The binder covered a broad surface of the ribonuclease VapC, running from a hydrophobic patch between helices, across an exposed loop, to a helical face where aliphatic and charged side chains mix.

Target sequence: MPVRRESTIFVDTSAFYALEVESDVNHEAAREFLKELREGRYGTLLTTDYVLDETLTPLRLRYGVRAALEFLEKLRESASIRVVWVDEVVFEKALEYFERDEGRRWSFTDCTSFAVMELLGVEHAFAFDEDFERAGFARHP

Starting minibinder, 94 residues: QIASSDSEDSIAGLNNEAYRKGELTRAELDRAFHAEVIEGSYDQIFVAAEKVGEAAEEYLEAPDAGSAKTLRELLRAIRSYLLAIDYYEELLNQ

Predicted starting complex, target first:
Amino acid sequence: MPVRRESTIFVDTSAFYALEVESDVNHEAAREFLKELREGRYGTLLTTDYVLDETLTPLRLRYGVRAALEFLEKLRESASIRVVWVDEVVFEKALEYFERDEGRRWSFTDCTSFAVMELLGVEHAFAFDEDFERAGFARHP
Amino acid sequence: QIASSDSEDSIAGLNNEAYRKGELTRAELDRAFHAEVIEGSYDQIFVAAEKVGEAAEEYLEAPDAGSAKTLRELLRAIRSYLLAIDYYEELLNQ
């Protein structure tokens, strides 16, 4: 069965972090939106290894390596999360985003996220980062 | 505080029927991604190619940095999508 494009949502670092860290200001909003995801409202979940890198680092530094590894275990146990590894194609498309004047504060990780979303035709993002809206995507919650 | 790993309120509990990750190998997921990008890239090349003629006319009628940039960006986009197709078709044939 091919992956269906119209039923996919991209998950950003800010969403993963908000779910994992109870003290995060967005924790409750992320938990509430997770209920919609569990109901299948947006279909499959999509992220990248760059997003995982960006998530793992602060979890380890602030809460220890055990916390970071437990996050990975949760991710691997999920049947709904697809991880795309940034390759040369994604990297080059991300550079096109990175060069844009309107995105001058976009991190390179954000640009790889925008690249994967464009390449796969994914419109929706689970994120608390306003840059997804600035890049033209529909940010949730 | 780190949220509990066993909670229904964690990402570990995500299991929607729209996606069957556990039934596909990593290689199958990668091949699906590559095929999806190839298909979309053909569409994007078609869209960009339709714009090239207009952009070229604008540049030739009023050569300036803006019209040159527009044309250059369209050509770069076409090249980018061709490279994506070539790269992923090679991987799919392995």
């Amino acid at each position: 069965m091919p992956v269906r494009r119209e039923s996919t949502i991209f998950v950003d670092t800010s969403a993963f972090y908000a779910l994992e860290v109870e003290s995060d200001v967005n924790h409750e909003a992320a938990r509430e939106f997770l209920k919609e995801l569990r109901e299948g409202r947006y279909g499959t979940l999509l992220t990248t290894d760059y997003v995982l890198d960006e998530t793992l680092t602060p979890l380890r530094l602030r809460y220890g390596v055990r916390a970071a590894l437990e996050f990975l275990e949760k991710l691997r146990e999920s049947a709904s999360i697809r991880v795309v590894w940034v390759d040369e194609v994604v990297f080059e498309k991300a550079l096109e985003y990175f060069e844009r004047d309107e995105g001058r504060r976009w991190s390179f990780t954000d640009c790889t996220s925008f690249a994967v979303m464009e390449l796969l035709g994914v419109e929706h993002a689970f994120a608390f980062d306003e840059d997804f809206e600035r890049a033209g995507f529909a940010r949730h919650p | 505080q780190i949220a509990s790993s066993d909670s229904e309120d964690s990402i570990a509990g995500l299991n929607n029927e729209a996606y069957r990750k556990g039934e596909l190998t990593r290689a199958e997921l990668d091949r699906a991604f590559h095929a999806e990008v190839i298909e979309g890239s053909y569409d994007q090349i078609f869209v960009a190619a339709e714009k090239v003629g207009e952009a070229a006319e604008e540049y030739l009628e009023a050569p300036d940095a803006g019209s040159a940039k527009t044309l250059r960006e369209l050509l770069r986009a076409i090249r980018s999508y061709l490279l994506a197709i070539d790269y992923y078709e090679e991987l799919l044939n392995q």

The binder's long N-terminal loop lay against target Phe16, Leu34, Phe71 and Ile81 and hydrogen-bonded to the Ser78–Ser80 loop. Its second and third helices covered target Val89, Leu119 and Leu120. All structures and outcomes described here were computed rather than measured, and they may be mistaken. Each mutant was built on the current lead, initially the starting design, and compared with it.

## Mutant 1

The variant changing isoleucine 2 to leucine, tyrosine 19 to histidine and arginine 26 to leucine was predicted to bind more weakly and was dropped. The original residues had rested on target Tyr63 and Ala67, the Ser80 region and Trp85, respectively. The mutant could not be placed reliably, so the loss could not be traced to one site.

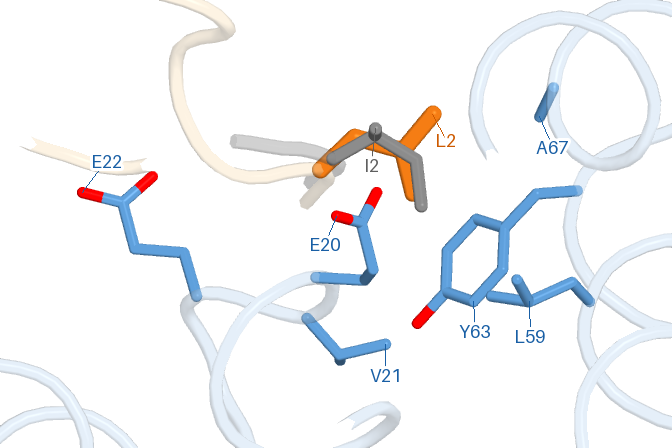
Isoleucine 2 to leucine near target Tyr63 and Ala67, with the old side chain gray, the new one orange and target residues blue. Each close-up shows one of several predicted models, with close polar atoms joined by dashes; the discussion ignores those that don't recur across predictions.

## Mutant 2

Glutamate 8 was changed to tyrosine and alanine 32 to serine. Predicted binding stayed about the same, and neither change was kept. In a shifted pose, binder Tyr8 reached target Phe16, Leu19 and Phe71 and hydrogen-bonded to Glu20, while binder Ser32 remained peripheral. However, binder Ile11 left target Phe16, and binder Asp9 lost its salt bridge to target Arg31, possibly cancelling the gains.

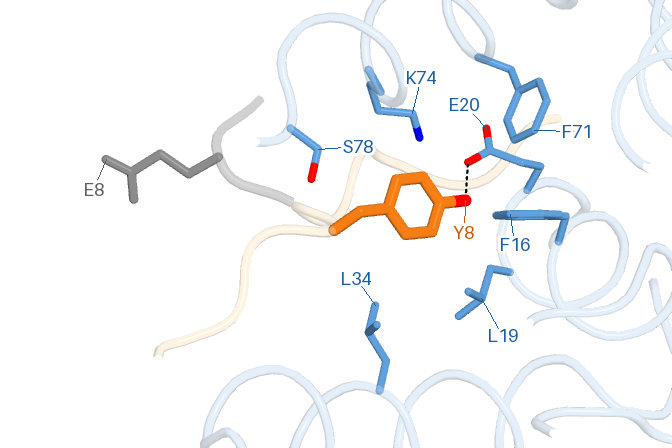
Glutamate 8 to tyrosine near target Phe16, Glu20 and Phe71, with the old binder overlaid on the new pose.

## Mutant 3

With glycine 22 changed to leucine, glycine 40 to arginine and tyrosine 81 to histidine, the binder's grip was expected to hold steady. Binder Arg40 gained a hydrogen bond to the backbone of target Leu119, but position 81 lost its contacts with target Lys93 and Glu118, perhaps an even trade. Binder Leu22 only grazed the target. The current lead stood.

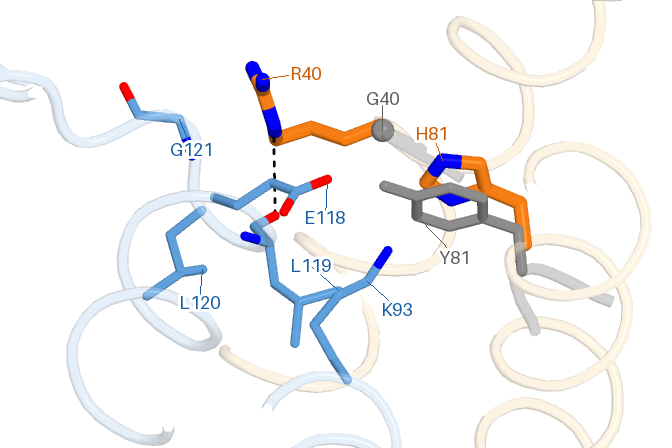
Glycine 40 to arginine and tyrosine 81 to histidine near target Lys93, Glu118 and Leu119.

## Mutant 4

By the prediction, changing alanine 3 to lysine, tyrosine 81 to glutamate and alanine 84 to glutamate was a loss for binding. No dependable pose emerged, and the mutant was discarded. Binder Ala3 had touched target Glu20, while the two third-helix residues had covered target Lys93 and Val89. Two new carboxylates may have suited that already acidic face poorly.

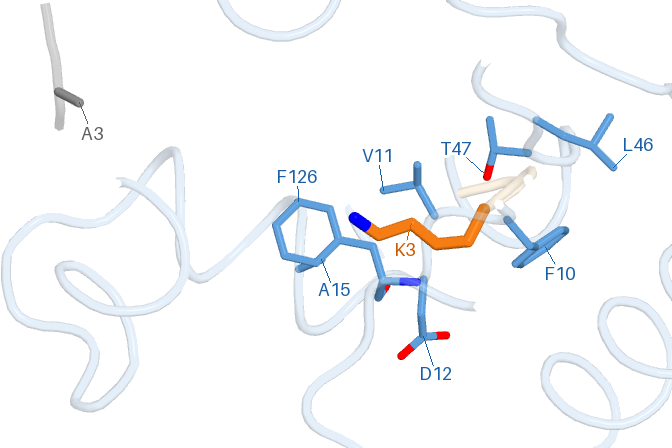
Alanine 3 to lysine, overlaid on the earlier pose, with target Phe10, Asp12 and Leu46.

## Mutant 5

The variant changing glycine 40 to arginine and tyrosine 87 to phenylalanine was predicted to bind more strongly and became the current lead. Where glycine had offered no contact, Arg40 reached from the binder's second helix to bond with the target's Leu119 backbone and lie against Leu120 and Gly121. Binder Phe87 retained contact with target Val89 and added Glu88. Either change could have contributed.

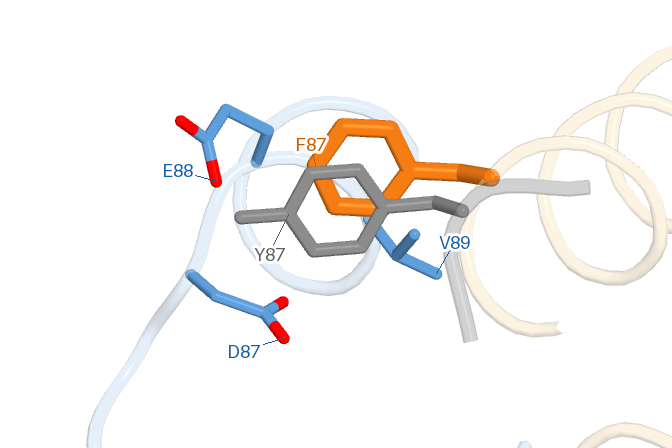
Tyrosine 87 to phenylalanine beside target Asp87, Glu88 and Val89.

## Mutant 6

Alanine 12 was changed to lysine and glutamate 17 to tryptophan. Predicted binding declined sharply, with no trustworthy pose, and both were rejected. Binder Ala12 had sat against target Lys74 and Glu77, where a long, charged side chain might not fit. Position 17, in the binder's first helix, had no stable contact to explain an effect.

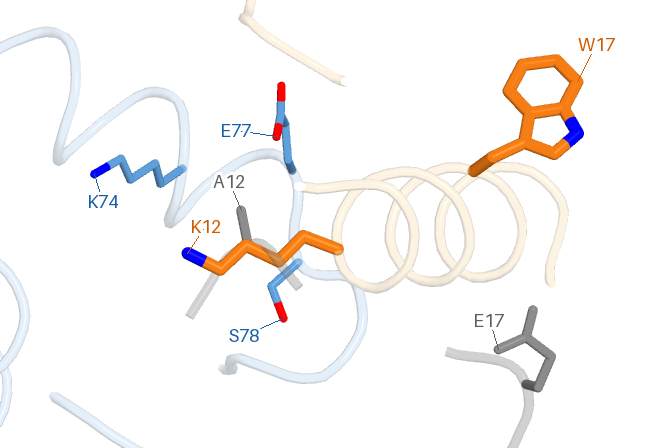
Alanine 12 to lysine and glutamate 17 to tryptophan, overlaid on the earlier pose, near target Lys74 and Glu77.

## Mutant 7

With glutamate 8 changed to serine and tyrosine 88 to histidine, the modelled hold loosened greatly, and the mutant was set aside. Binder Glu8 had formed a backbone hydrogen bond with target Arg38, and binder Tyr88 had bonded to target Asp87 and covered Val89. The shorter histidine might not span that gap, although no reliable pose was available to check.

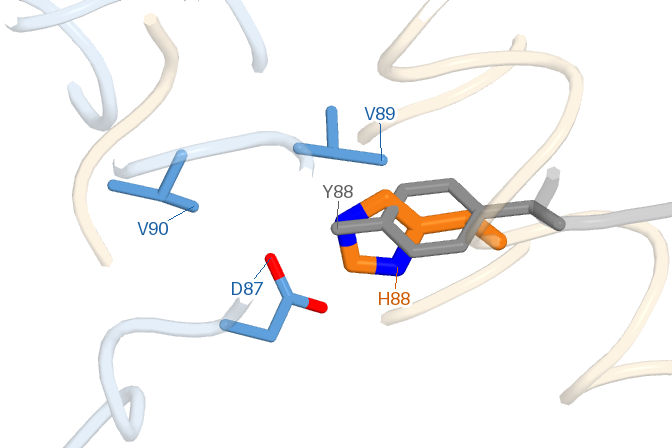
Tyrosine 88 to histidine, overlaid on the earlier pose, near target Asp87 and Val89.

## Mutant 8

As modelled, changing glutamate 8 to isoleucine, alanine 12 to glycine and phenylalanine 87 to tyrosine made little difference to binding, and none was retained. The two loop positions gave up contacts with target Arg38, Lys74 and Glu77. A hydrogen bond from the restored tyrosine to target Glu88 may have compensated.

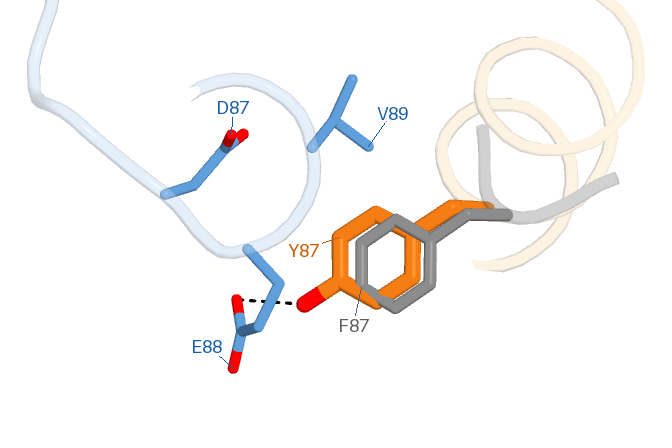
Phenylalanine 87 to tyrosine beside target Glu88 and Val89.

## Mutant 9

The variant changing tyrosine 19 to phenylalanine, leucine 29 to tyrosine and histidine 34 to serine was expected to bind more weakly and was not pursued. Binder Tyr19 had leaned on target Gly43 and Ser80, whereas the two second-helix residues merely brushed target Arg82 and Asp87. With the new pose uncertain, these contacts did not explain the decline.

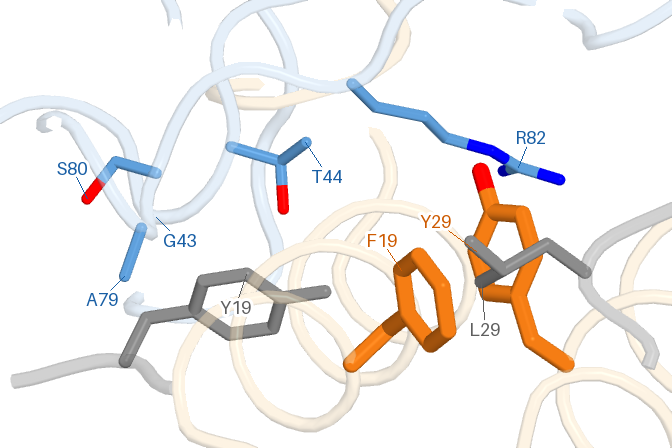
Tyrosine 19 to phenylalanine and leucine 29 to tyrosine, overlaid on the earlier pose, near target Gly43, Ser80 and Arg82.

## Mutant 10

Tyrosine 19 was changed to alanine and glutamate 90 to arginine. Predicted binding improved, and this mutant became the current lead. Neither new side chain made substantial contact, but binder Asn16 gained hydrogen bonds to the backbone of target Leu37 and Gly43. Removing the ring may have let the loop settle, and reversing a third-helix charge may have suited the target's acidic face.

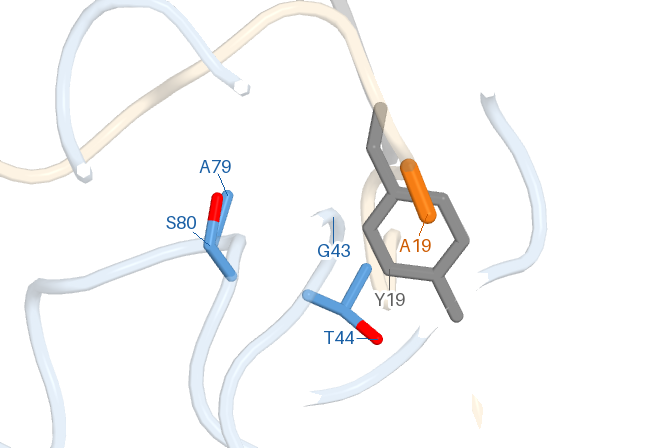
Tyrosine 19 to alanine near target Gly43, Ala79 and Ser80.

## Mutant 11

With glycine 13 changed to threonine, glutamate 36 to leucine and tyrosine 88 to aspartate, the predicted grip weakened severely. The mutant had no credible pose and was dropped. The changes removed a flexible glycine bonded to target Arg38, eliminated a salt bridge to target Arg82 and placed an acid near target Asp87. Each was a plausible cause.

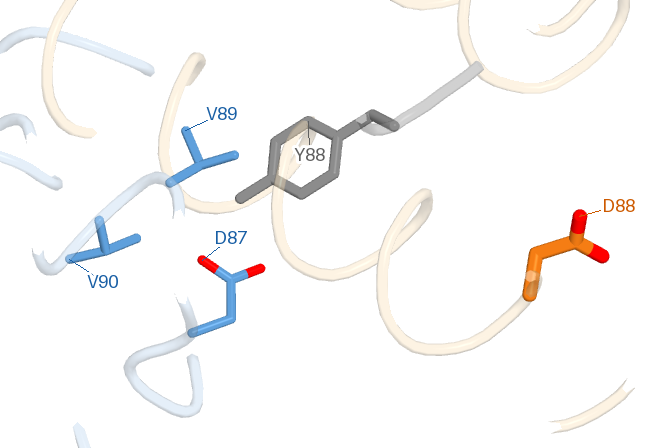
Tyrosine 88 to aspartate, overlaid on the earlier pose, near target Asp87 and Val89.

## Mutant 12

On the computed evidence, changing glutamine 1 to glutamate and phenylalanine 87 to isoleucine was a loss for binding, so the current lead remained. The binder's first residue lost its hydrogen bond to target Ser23, and Ile87 exchanged target Glu88 for Leu119. The pose shifted, and binder Leu14 and Asn16 lost some contacts while others formed, leaving the cause unclear.

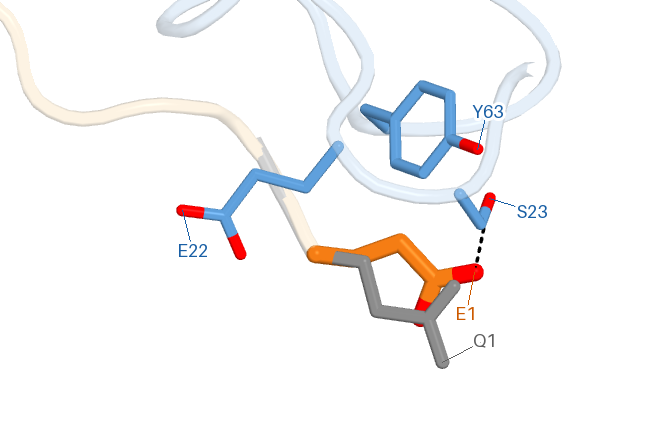
Glutamine 1 to glutamate near target Glu22, Ser23 and Tyr63.

## Mutant 13

The variant changing isoleucine 11, valine 37 and aspartate 86 each to leucine was predicted to bind far more strongly and became the current lead. In a shifted pose, binder Leu11 added target Phe71 to that position's contacts with Phe16, Leu19 and Ile81. Binder Leu37 reached target Leu46 and Leu120 in place of Leu119, and binder Leu86 met target Val89, where aspartate had made no lasting contact. Better hydrophobic packing probably underlay the gain, although no change was tested alone.

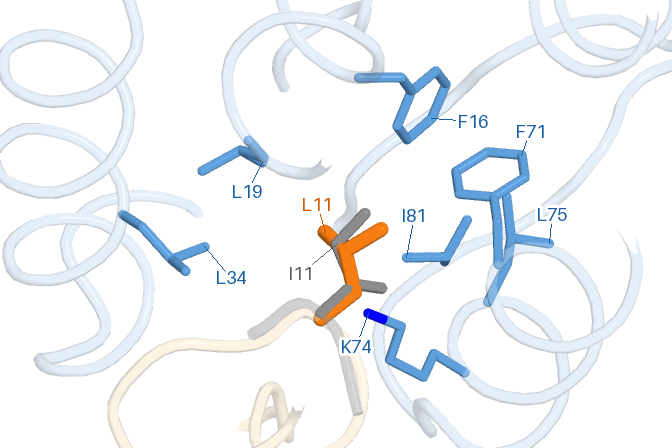
Isoleucine 11 to leucine among target Phe16, Leu19, Phe71 and Ile81.

## Mutant 14

Histidine 34 was changed to arginine and alanine 49 to leucine. Computed binding fell steeply, and neither was kept. Both positions lay in the binder's second helix without persistent target contacts, and the mutant could not be positioned reliably. An effect on the binder's own fold was one possibility.

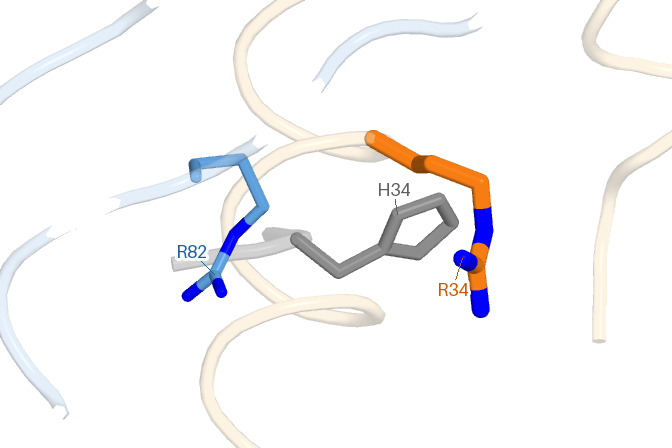
Histidine 34 to arginine near target Arg82.

## Mutant 15

With glycine 22 and alanine 49 both changed to leucine, the hold was predicted to loosen greatly, and the mutant was discarded. Its pose was uncertain, and neither original residue had steadily touched the target. Added bulk may have disturbed the binder's loop or helix packing.

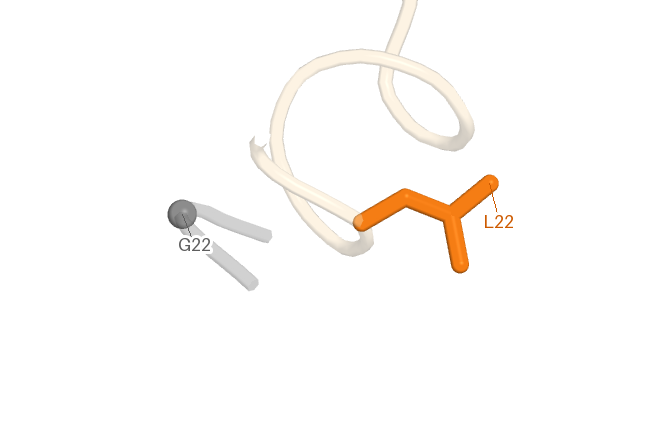
Glycine 22 to leucine, overlaid on the earlier pose, with no target residue near enough to draw.

## Mutant 16

By the prediction, changing glycine 22 to leucine and histidine 34 to arginine was a large loss for binding. This mutant also lacked a dependable pose and was rejected. Every pairing of the changes at binder positions 22, 34 and 49 had thus fared badly, so no single change explained all three results, and neither did the contacts. Binder Leu22 had been tolerated in the different setting of mutant 3.

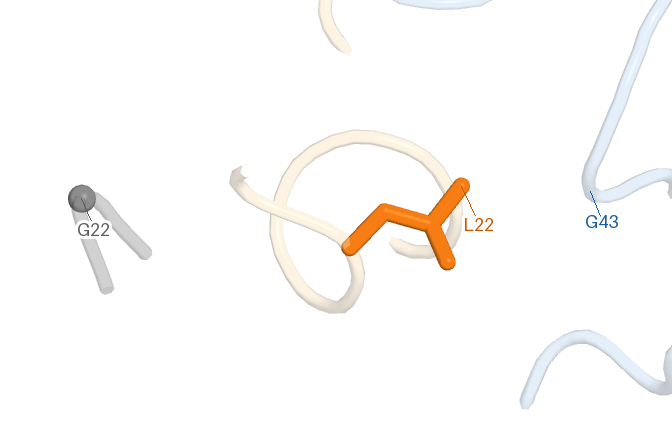
Glycine 22 to leucine, overlaid on the earlier pose, near target Gly43.

## The final design

Mutant 13 was the best overall, with far better predicted binding than the start. It carried Leu11, Ala19, Leu37, Arg40, Leu86, Phe87 and Arg90.

Final sequence: QIASSDSEDSLAGLNNEAARKGELTRAELDRAFHAELIERSYDQIFVAAEKVGEAAEEYLEAPDAGSAKTLRELLRAIRSYLLAILFYERLLNQ

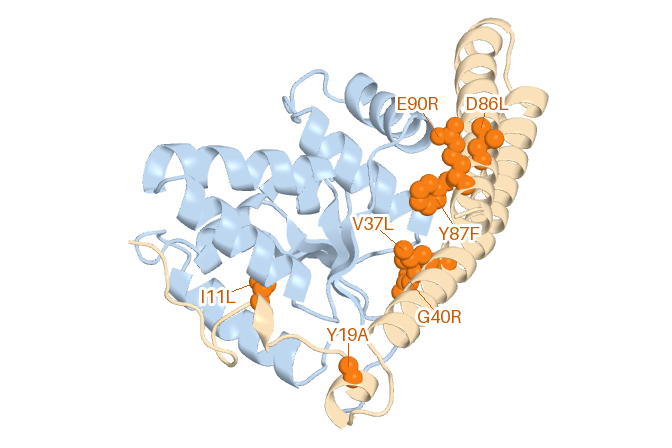
The final complex, with the target pale blue, the binder pale orange and side chains differing from the start as orange spheres.

The predictions favored hydrophobic side chains at three sites. In the binder's loop, Leu11 covered target Phe16 and Phe71, and Leu14 covered target Leu34 and Leu37. In its second helix, Leu37 met target Leu46 and Leu120. In its third, Leu83, Leu86 and Phe87 gathered around target Val89.

Polar contacts bordered these sites. The binder's loop formed backbone hydrogen bonds with target Ser78–Ser80, and its long Arg40 reached the target backbone at Leu120 and Gly121. Complementary charges paired binder Asp9 with target Arg31, binder Arg79 with target Glu92, and binder Arg90, in the final pose, with target Asp87 and Glu88.

The predictions disfavored mutants that added acids to the binder's third helix, replaced its Tyr88 with a smaller polar residue, or combined bulkier residues at positions 22, 34 and 49. Because changes always came in groups, these cautions applied more firmly to the combinations than to any single residue.